Tuning a nanobody against a Flavobterium DUF4907 protein

The target is a DUF4907 domain-containing protein from Flavobacterium: MFLFVSCNKAESFKVQSLKTNSGWGYTISKDDKIIIKQTVIPVISDNKSFKTEKEALSVGNLVLQKLKDDLSPTVTKKDLFLLAIKT

The starting binder is a nanobody: QLQLQESGPGLVKPSETLSLTCTVSGGSVSTEGYGWGWIRQPPGKGLEWIGHIDHSGITVYNPSLENRVTISVDTSKNQFSLKLSSVTAADTAVYYCARFLIRSYYRRYLDYRGQGTLVTVSS

The predicted pose of the binder on its target:
């Protein structure tokens, strides 16, 4: 008996929060190996972490959705605005 | 025209950190739509993607190497860098800096690369 292993690649991505020295970030792993590690708010040049775990995960979940949709995992200033990220 | 030039030591001792810099001319590391990163070719083997960083600062790593790899960009110098920690003889390779056209996580296309620099890990 052979069960198909057709789990698509999107199901292997996971986001987790990450505590940093100055706040929060996130990681995204694929098959339990980290492929993205974000310790500062993207787009913003001041190297500040997210102020809250919830904010970090909201951006991390956006990037995760982009990965699931086979899109570039980039973040824009508009994304940060729509997610109400305190910068 | 776009040019990429690797610089850094050609010899690194085991357990130390391999550190390379790529200087970009004829283009900008801040250009949207591209990843700036690294590939390598160990002797007698194929090319291996190491990782890349995009204009927004999102860094994507080869999962087999991510725990040892740091890629960063210095926009003021139009440069990006590689640090690979805890090297062993298996990390001996020709290292190329590269620009990738990024369509998704799985669809990255080598666009330009440097001439390559041999880095030997040897005691």
């Amino acid at each position: 008996m052979f069960l198909f292993v057709s789990c698509n690649k999107a199901e292997s991505f996971k986001v987790q929060s990450l505590k940093t020295n100055s706040g929060w970030g996130y990681t995204i792993s694929k098959d339990d190996k980290i492929i993205i590690k974000q310790t500062v708010i993207p787009v913003i040049s001041d190297n500040k972490s997210f102020k809250t775990e919830k904010e970090a995960l909201s951006v991390g979940n956006l990037v995760l959705q982009k990965l699931k949709d086979d899109l570039s995992p980039t973040v824009t200033k508009k994304d940060l605005f729509l997610l109400a990220i305190k910068t | 025209q776009l040019q990429l030039q690797e610089s850094g030591p050609g010899l690194v001792k085991p357990s130390e950190t391999l550190s390379l810099t790529c200087t970009v001319s004829g283009g900008s590391v801040s250009t949207e739509g591209y990843g700036w990163g690294w590939i390598r070719q160990p002797p007698g083997k194929g090319l291996e993607w190491i990782g890349h960083i995009d204009h927004s600062g999102i860094t994507v790593y080869n999962p087999s190497l991510e725990n040892r790899v740091t890629i960063s960009v210095d926009t003021s110098k139009n440069q990006f860098s590689l640090k690979l920690s805890s090297v062993t003889a298996a990390d001996t390779a020709v290292y190329y800096c590269a620009r990738f056209l990024i369509r998704s996580y799985y669809r990255r296309y080598l666009d330009y690369r440097g001439q390559g620099t041999l880095v030997t890990v040897s005691s």

All structures and binding effects described here are computed predictions, not measurements. Residues are numbered sequentially along each chain, not by an antibody scheme.

The nanobody sits on the target mainly through CDR2 and CDR3. In CDR2, Ser56 and Tyr61 pair backbone to backbone with target Val43 and Ile35, respectively, while Ile58 and Val60 rest against target Ile36. In CDR3, Tyr105 and Tyr106 lie against target Phe13 and Lys30, and Ser104 and Arg107 hydrogen-bond to target Asp70. Framework residues Pro63 and Glu66 meet the target strand running from Lys33 to Ile35. Each design below mutates the nanobody and is compared with the baseline, the best design so far.

Problem: Tyr105 nestles against target Phe13, Lys30, Ile35 and Leu67. What does Tyr105Ala do?

Solution: Predicted affinity decreases, and the starting design stays the baseline. The variant cannot be placed reliably on the target, but a methyl group probably leaves bare the largely hydrophobic surface that the ring covers.

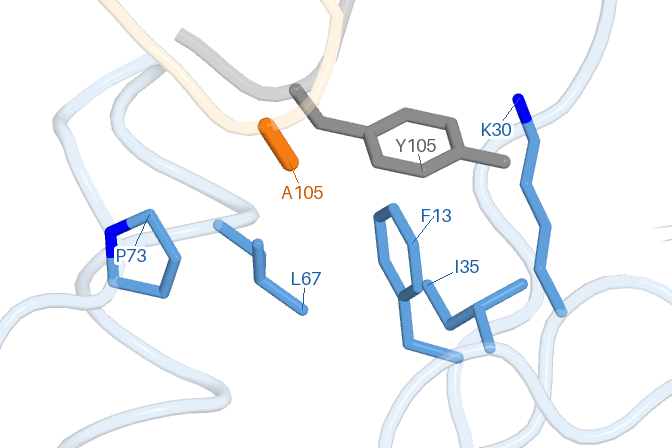
Tyr105Ala, with the old side chain in gray, the new one in orange, and target Phe13, Lys30, Ile35, Leu67 and Pro73 in blue. Here and below, any dashes link polar atoms that lie close in one sampled model; the text follows the consensus of the predictions, so the two can differ.

Problem: His55 in CDR2 only grazes target Thr74. How does His55Ser fare?

Solution: It is superior by the score and becomes the baseline. Ser55 also just grazes Thr74, but its neighbor Ser56 trades hydrogen bonds with target Val43 and Thr74 for bonds with Gln38 and Val75, and replaces binder Ile58 against target Pro42. The smaller residue may let the loop settle differently.

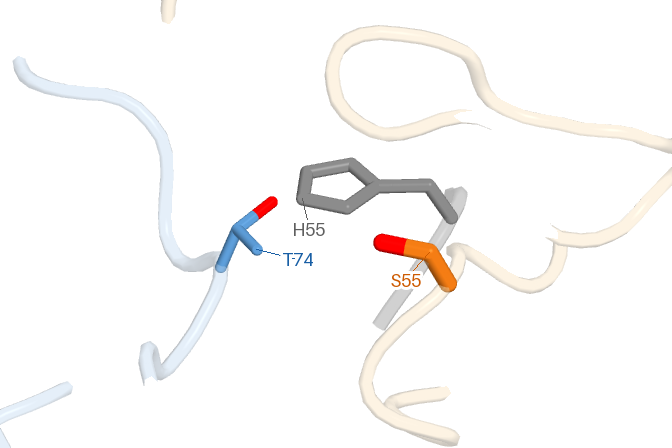
His55Ser beside target Thr74.

Problem: Ser56 now touches target Gln38, Pro42 and Val75, and Arg107 forms a salt bridge with target Asp70. What follows from Ser56Leu with Arg107Asp?

Solution: Predicted affinity decreases sharply, and neither mutation is kept. No dependable pose emerges. Leucine may crowd a tight site, and aspartate would face another negative charge, but their effects cannot be separated.

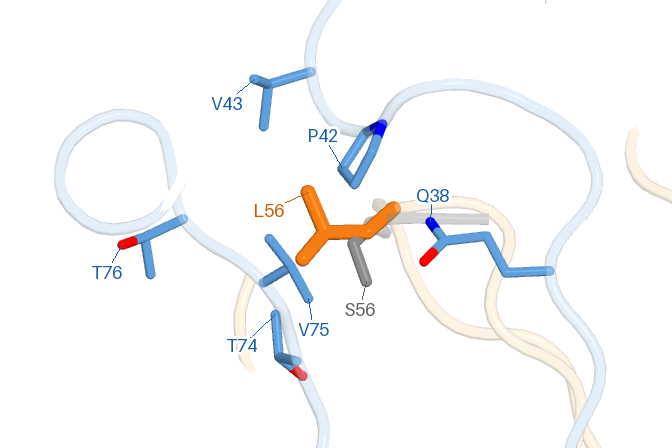
Ser56Leu laid onto the earlier design's pose, near target Gln38, Pro42, Val43, Thr74 and Val75.

Problem: In CDR3, Ile102 brushes target Ser72 and Pro73, while Tyr105 in this baseline rests on target Ile35, Ile36 and Leu67. What about Ile102Ala with Tyr105Phe?

Solution: The predicted effect is negative, so the baseline stands. Phe105 keeps the ring's contacts and adds a backbone hydrogen bond with target Leu71, and the Ala102 backbone bonds to target Ser72. These added contacts do not explain the decline.

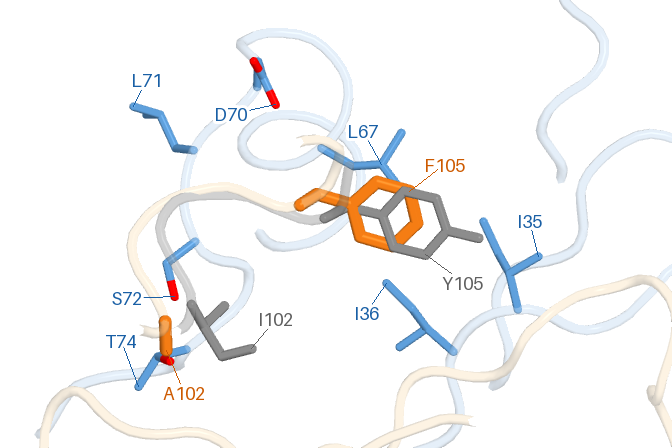
Ile102Ala and Tyr105Phe among target Ile35, Ile36, Leu67, Leu71 and Ser72.

Problem: With Ser55 in place and Tyr105 against target Ile35, Ile36 and Leu67, how does Tyr105Ala behave?

Solution: It is inferior by the score and is set aside. Ala105 only skims target Ile36, Leu67, Leu71 and Pro73, which suggests that it takes a large side chain to reach this nonpolar patch between strand and helix.

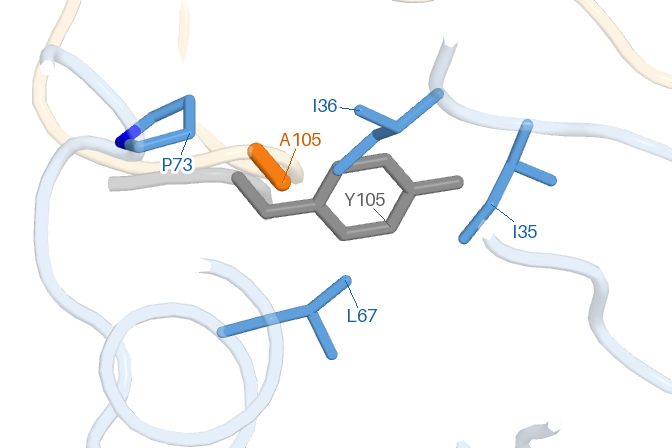
Tyr105Ala with target Ile35, Ile36, Leu67 and Pro73.

Problem: Thr59 in CDR2 hydrogen-bonds to the backbone of target Lys37 through both its own backbone and its hydroxyl. What does Thr59Ala change?

Solution: Predicted affinity is about the same, and the baseline keeps threonine. Alanine loses the hydroxyl's bond but preserves the backbone pairing, so the side chain seems to offer little net benefit here.

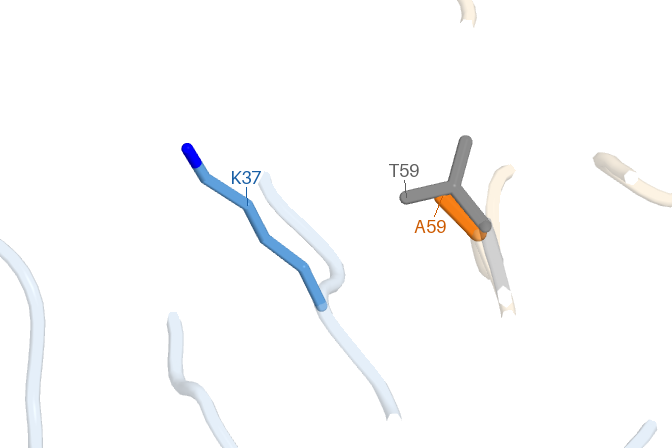
Thr59Ala next to target Lys37.

Problem: Ser104 hydrogen-bonds to target Asp70 and sits against both it and Leu71. How does Ser104Thr compare?

Solution: Predicted affinity decreases, so serine stays. Threonine makes the same contacts, which leaves the result unexplained, though its extra methyl group might fit awkwardly so close to the target loop.

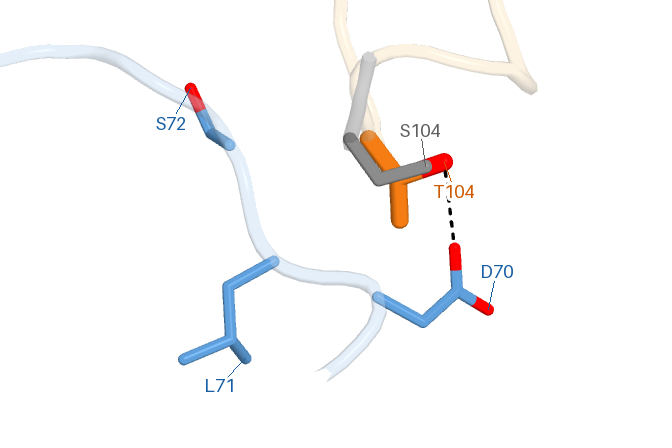
Ser104Thr beside target Asp70, Leu71 and Ser72.

Problem: In CDR3, Arg103 pairs backbones with target Ser72, and Arg107 engages both the backbone and the charge of target Asp70. What happens with Arg103Leu and Arg107Leu?

Solution: The predicted effect is strongly negative, and both are dropped. The modelled placement is too uncertain to read contacts from. Leucine cannot form the salt bridge to Asp70, a plausible cause, although the mutation at 103 may contribute too.

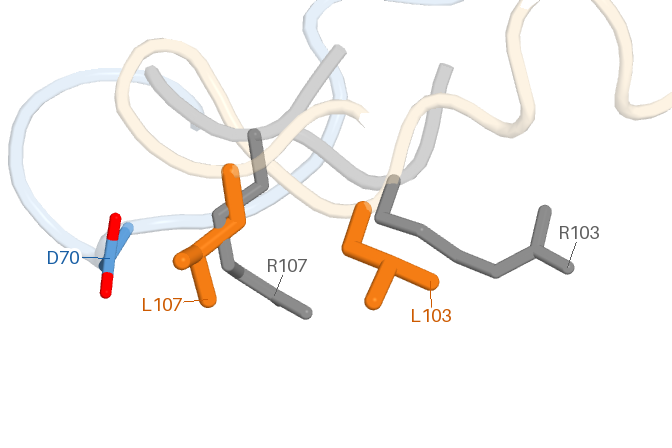
Arg103Leu and Arg107Leu with target Asp70.

Problem: The Tyr105 side chain covers target Ile35, Ile36 and Leu67. What does Tyr105Phe do on its own?

Solution: This design is inferior by the score, and tyrosine remains. Phenylalanine covers the same residues and gains a backbone bond with target Leu71. The predictions apparently value the hydroxyl as well as the ring, for a reason the contacts do not reveal.

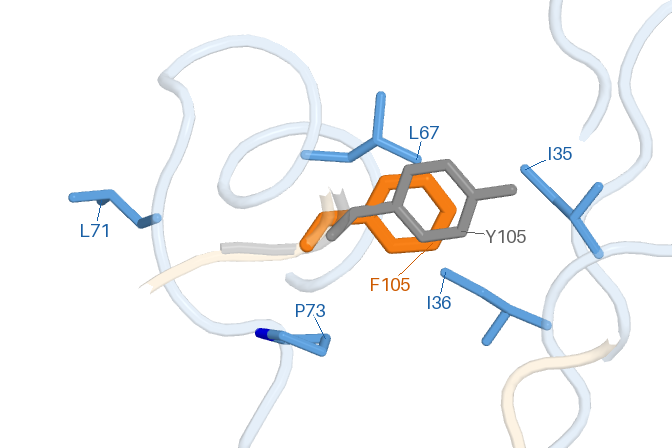
Tyr105Phe among target Ile35, Ile36, Leu67, Leu71 and Pro73.

Problem: In CDR2, Asp54 hydrogen-bonds to target Thr74, and Gly57 makes only glancing contact with target Lys37 and Gln38. What comes of Asp54Asn with Gly57Ala?

Solution: Predicted affinity increases, and both mutations join the baseline. Asn54 bonds to the backbone of target Pro73, Ala57 now also brushes target Val40, and binder Tyr61 and Asn67 settle against target Ile34. Unlike a charged aspartate, asparagine can donate a hydrogen bond to a backbone carbonyl. That may help, but either mutation could be responsible.

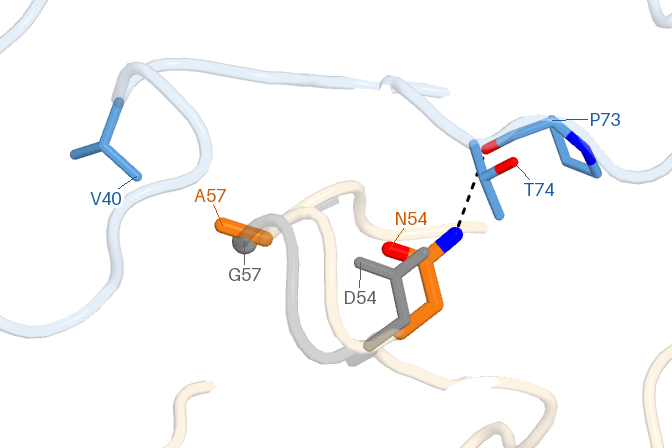
Asp54Asn and Gly57Ala with target Val40, Pro73 and Thr74.

Problem: Ala57 lightly touches target Lys37, Gln38 and Val40, while Arg108 in CDR3 has no consistent target partner. What is the effect of Ala57Ile with Arg108Thr?

Solution: The predicted effect is positive, and this becomes the baseline. Ile57 leans on target Val43 and Ser45 and bonds to Gln38 through its backbone. Nearby, Ser56 regains its backbone pairing with target Val43, Ile58 gains contact with target Ile36 and Pro42, and Thr59 loses its pairing with target Lys37. Thr108 finds no steady partner either, so fuller CDR2 packing is an appealing explanation, though neither mutation is tested alone.

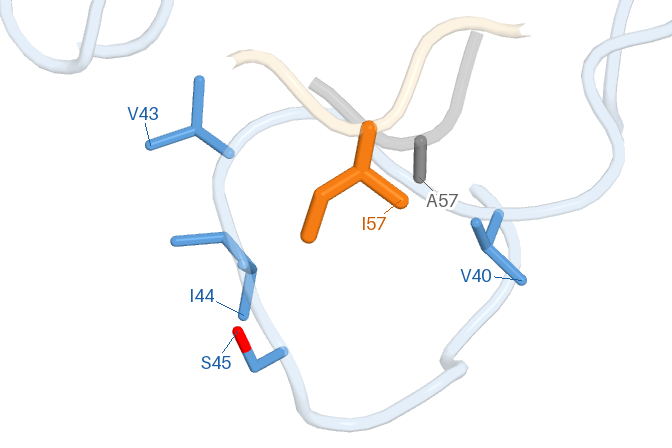
Ala57Ile beside target Val40, Val43, Ile44 and Ser45.

Problem: Asn54 hydrogen-bonds to the backbone of target Pro73. How does Asn54His fare?

Solution: It is far inferior by the score, so asparagine stays. His54 rests on Pro73 and bonds to target Thr74 instead. The loop's contacts rearrange: Thr59 recovers its pairing with target Lys37, but Ser56 loses its bond to target Val43, and Ile57 its bond to target Gln38. The bulkier ring may push CDR2 out of its favored position.

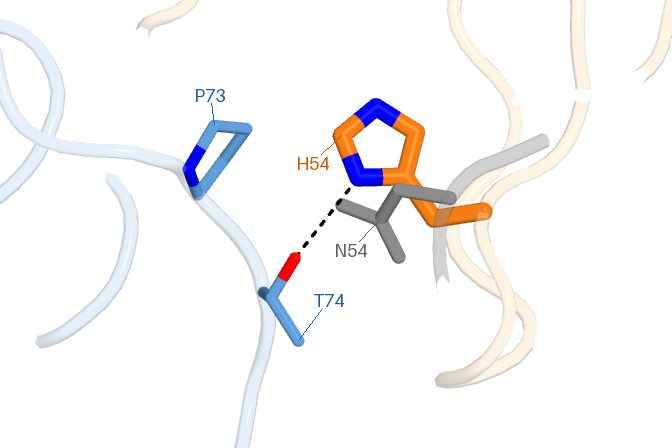
Asn54His with target Pro73 and Thr74.

Problem: In the current baseline, Thr59 only skims the target strand from Ile35 to Gln38. What does Thr59Ala do in this setting?

Solution: Predicted affinity increases greatly, and Ala59 is carried forward. Alanine skims the same residues, so the contacts do not account for the gain. One possibility is that threonine earns its space only while hydrogen-bonded to target Lys37, which would fit the neutral result for this mutation earlier.

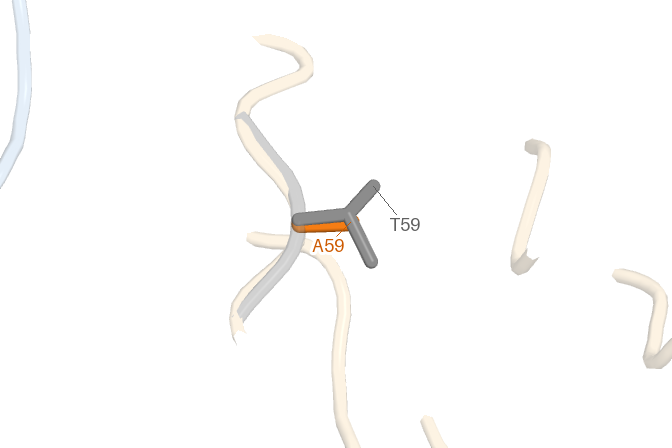
Thr59Ala, with no target residue close enough to be drawn.

Problem: Ile58 fits against target Ile36, Pro42 and Val75, and Val60 also meets Ile36. What about Ile58Leu with Val60Ile?

Solution: The predicted effect is negative, leaving the baseline unchanged. Leu58 keeps target Ile36 but exchanges Pro42 and Val75 for Val63, while Ile60 adds target Pro73. Asn54 switches its bond from target Pro73 to Thr74, and Ser56 loses packing against target Thr74 and Val75. Both mutations preserve hydrophobicity, so shape probably matters at one or both positions.

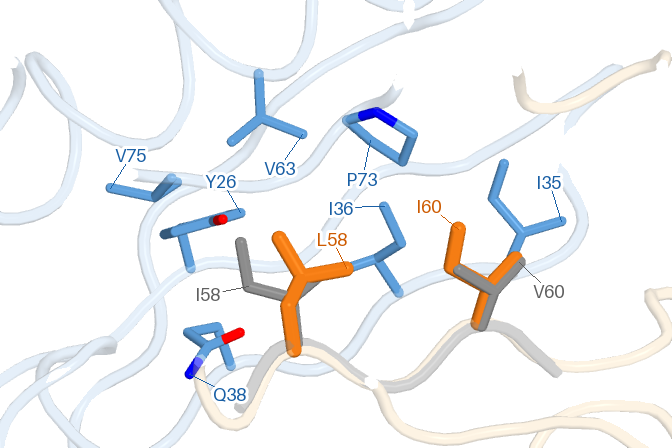
Ile58Leu and Val60Ile amid target residues including Ile36, Val63, Pro73 and Val75.

Problem: Asn54 bonds to target Pro73, while Ile57 bonds to target Gln38 and rests on Ser45. What happens when Asn54Asp and Ile57Gly restore the starting residues?

Solution: Predicted affinity decreases, and the baseline holds. Asp54 returns to target Thr74, and Gly57 hardly reaches Gln38. The lost hydrogen bonds, reduced packing and glycine's flexibility could each play a part.

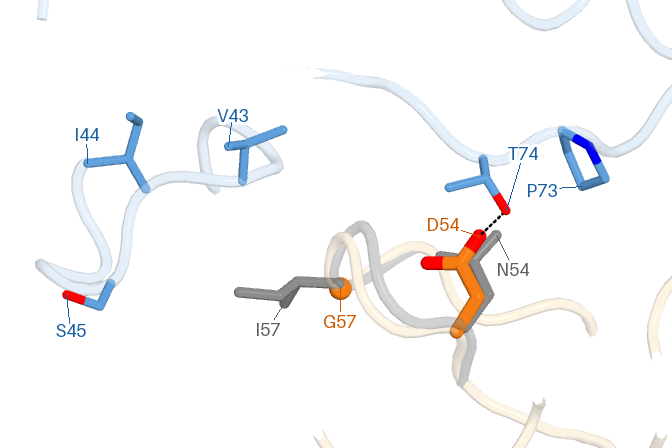
Asn54Asp and Ile57Gly with target Val43, Ile44, Ser45, Pro73 and Thr74.

Problem: Ile58 lies among target Ile36, Pro42 and Val75, and Ser104 bonds to target Asp70 beside Leu71. How does Ile58Asn with Ser104Trp turn out?

Solution: The design is far inferior by the score and is discarded. No trustworthy pose is found. Asparagine would put a polar group on a hydrophobic patch, and tryptophan would replace a small hydrogen-bonding side chain with a very large one. Either could disrupt the interface.

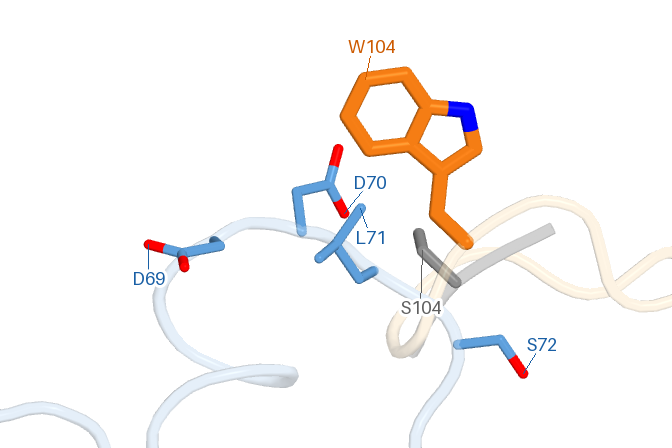
Ser104Trp laid onto the earlier design's pose, near target Asp69, Asp70, Leu71 and Ser72.

The best design overall carries Asp54Asn, His55Ser, Gly57Ile, Thr59Ala and Arg108Thr. Its predicted affinity is far above that of the start, and its interface is modelled with confidence.

Its sequence is: QLQLQESGPGLVKPSETLSLTCTVSGGSVSTEGYGWGWIRQPPGKGLEWIGHINSSIIAVYNPSLENRVTISVDTSKNQFSLKLSSVTAADTAVYYCARFLIRSYYRTYLDYRGQGTLVTVSS

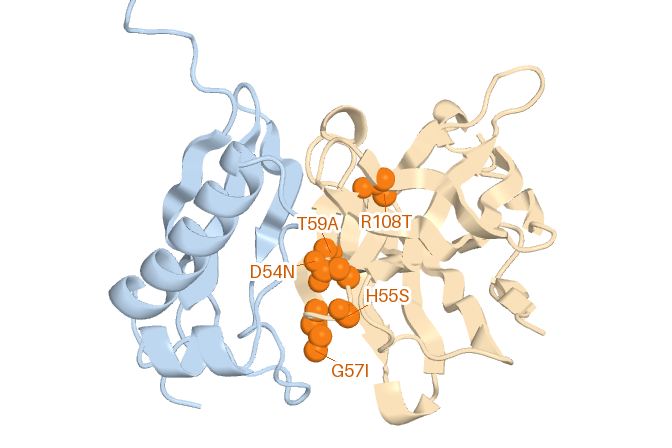
The whole final complex, with the target in pale blue, the binder in pale orange and the side chains that differ from the start as orange spheres.

Against this target, the predictions favor a CDR2 that combines backbone hydrogen bonds with closely fitted hydrophobic side chains. That means asparagine at 54 to reach the backbone of target Pro73, small residues at 55 and 56, and isoleucine at 57 against target Ser45. Ile58 and Val60 cover target Ile36, while Tyr61 pairs backbones with target Ile35. Alanine is strongly favored at 59 once the rest of this loop is in place. The preferences at 56, 57, 58 and 60 rest on paired mutations and are less certain.

In CDR3, the predictions favor tyrosine at 105 over the patch around target Ile35 and Leu67, with serine at 104 and a positively charged arginine at 107 holding target Asp70. They argue against histidine at 54, threonine at 104, and alanine or phenylalanine at 105. On the evidence of paired mutations, they also discourage bulk at 56 or 104, a polar residue at 58, and a neutral or acidic residue at 107.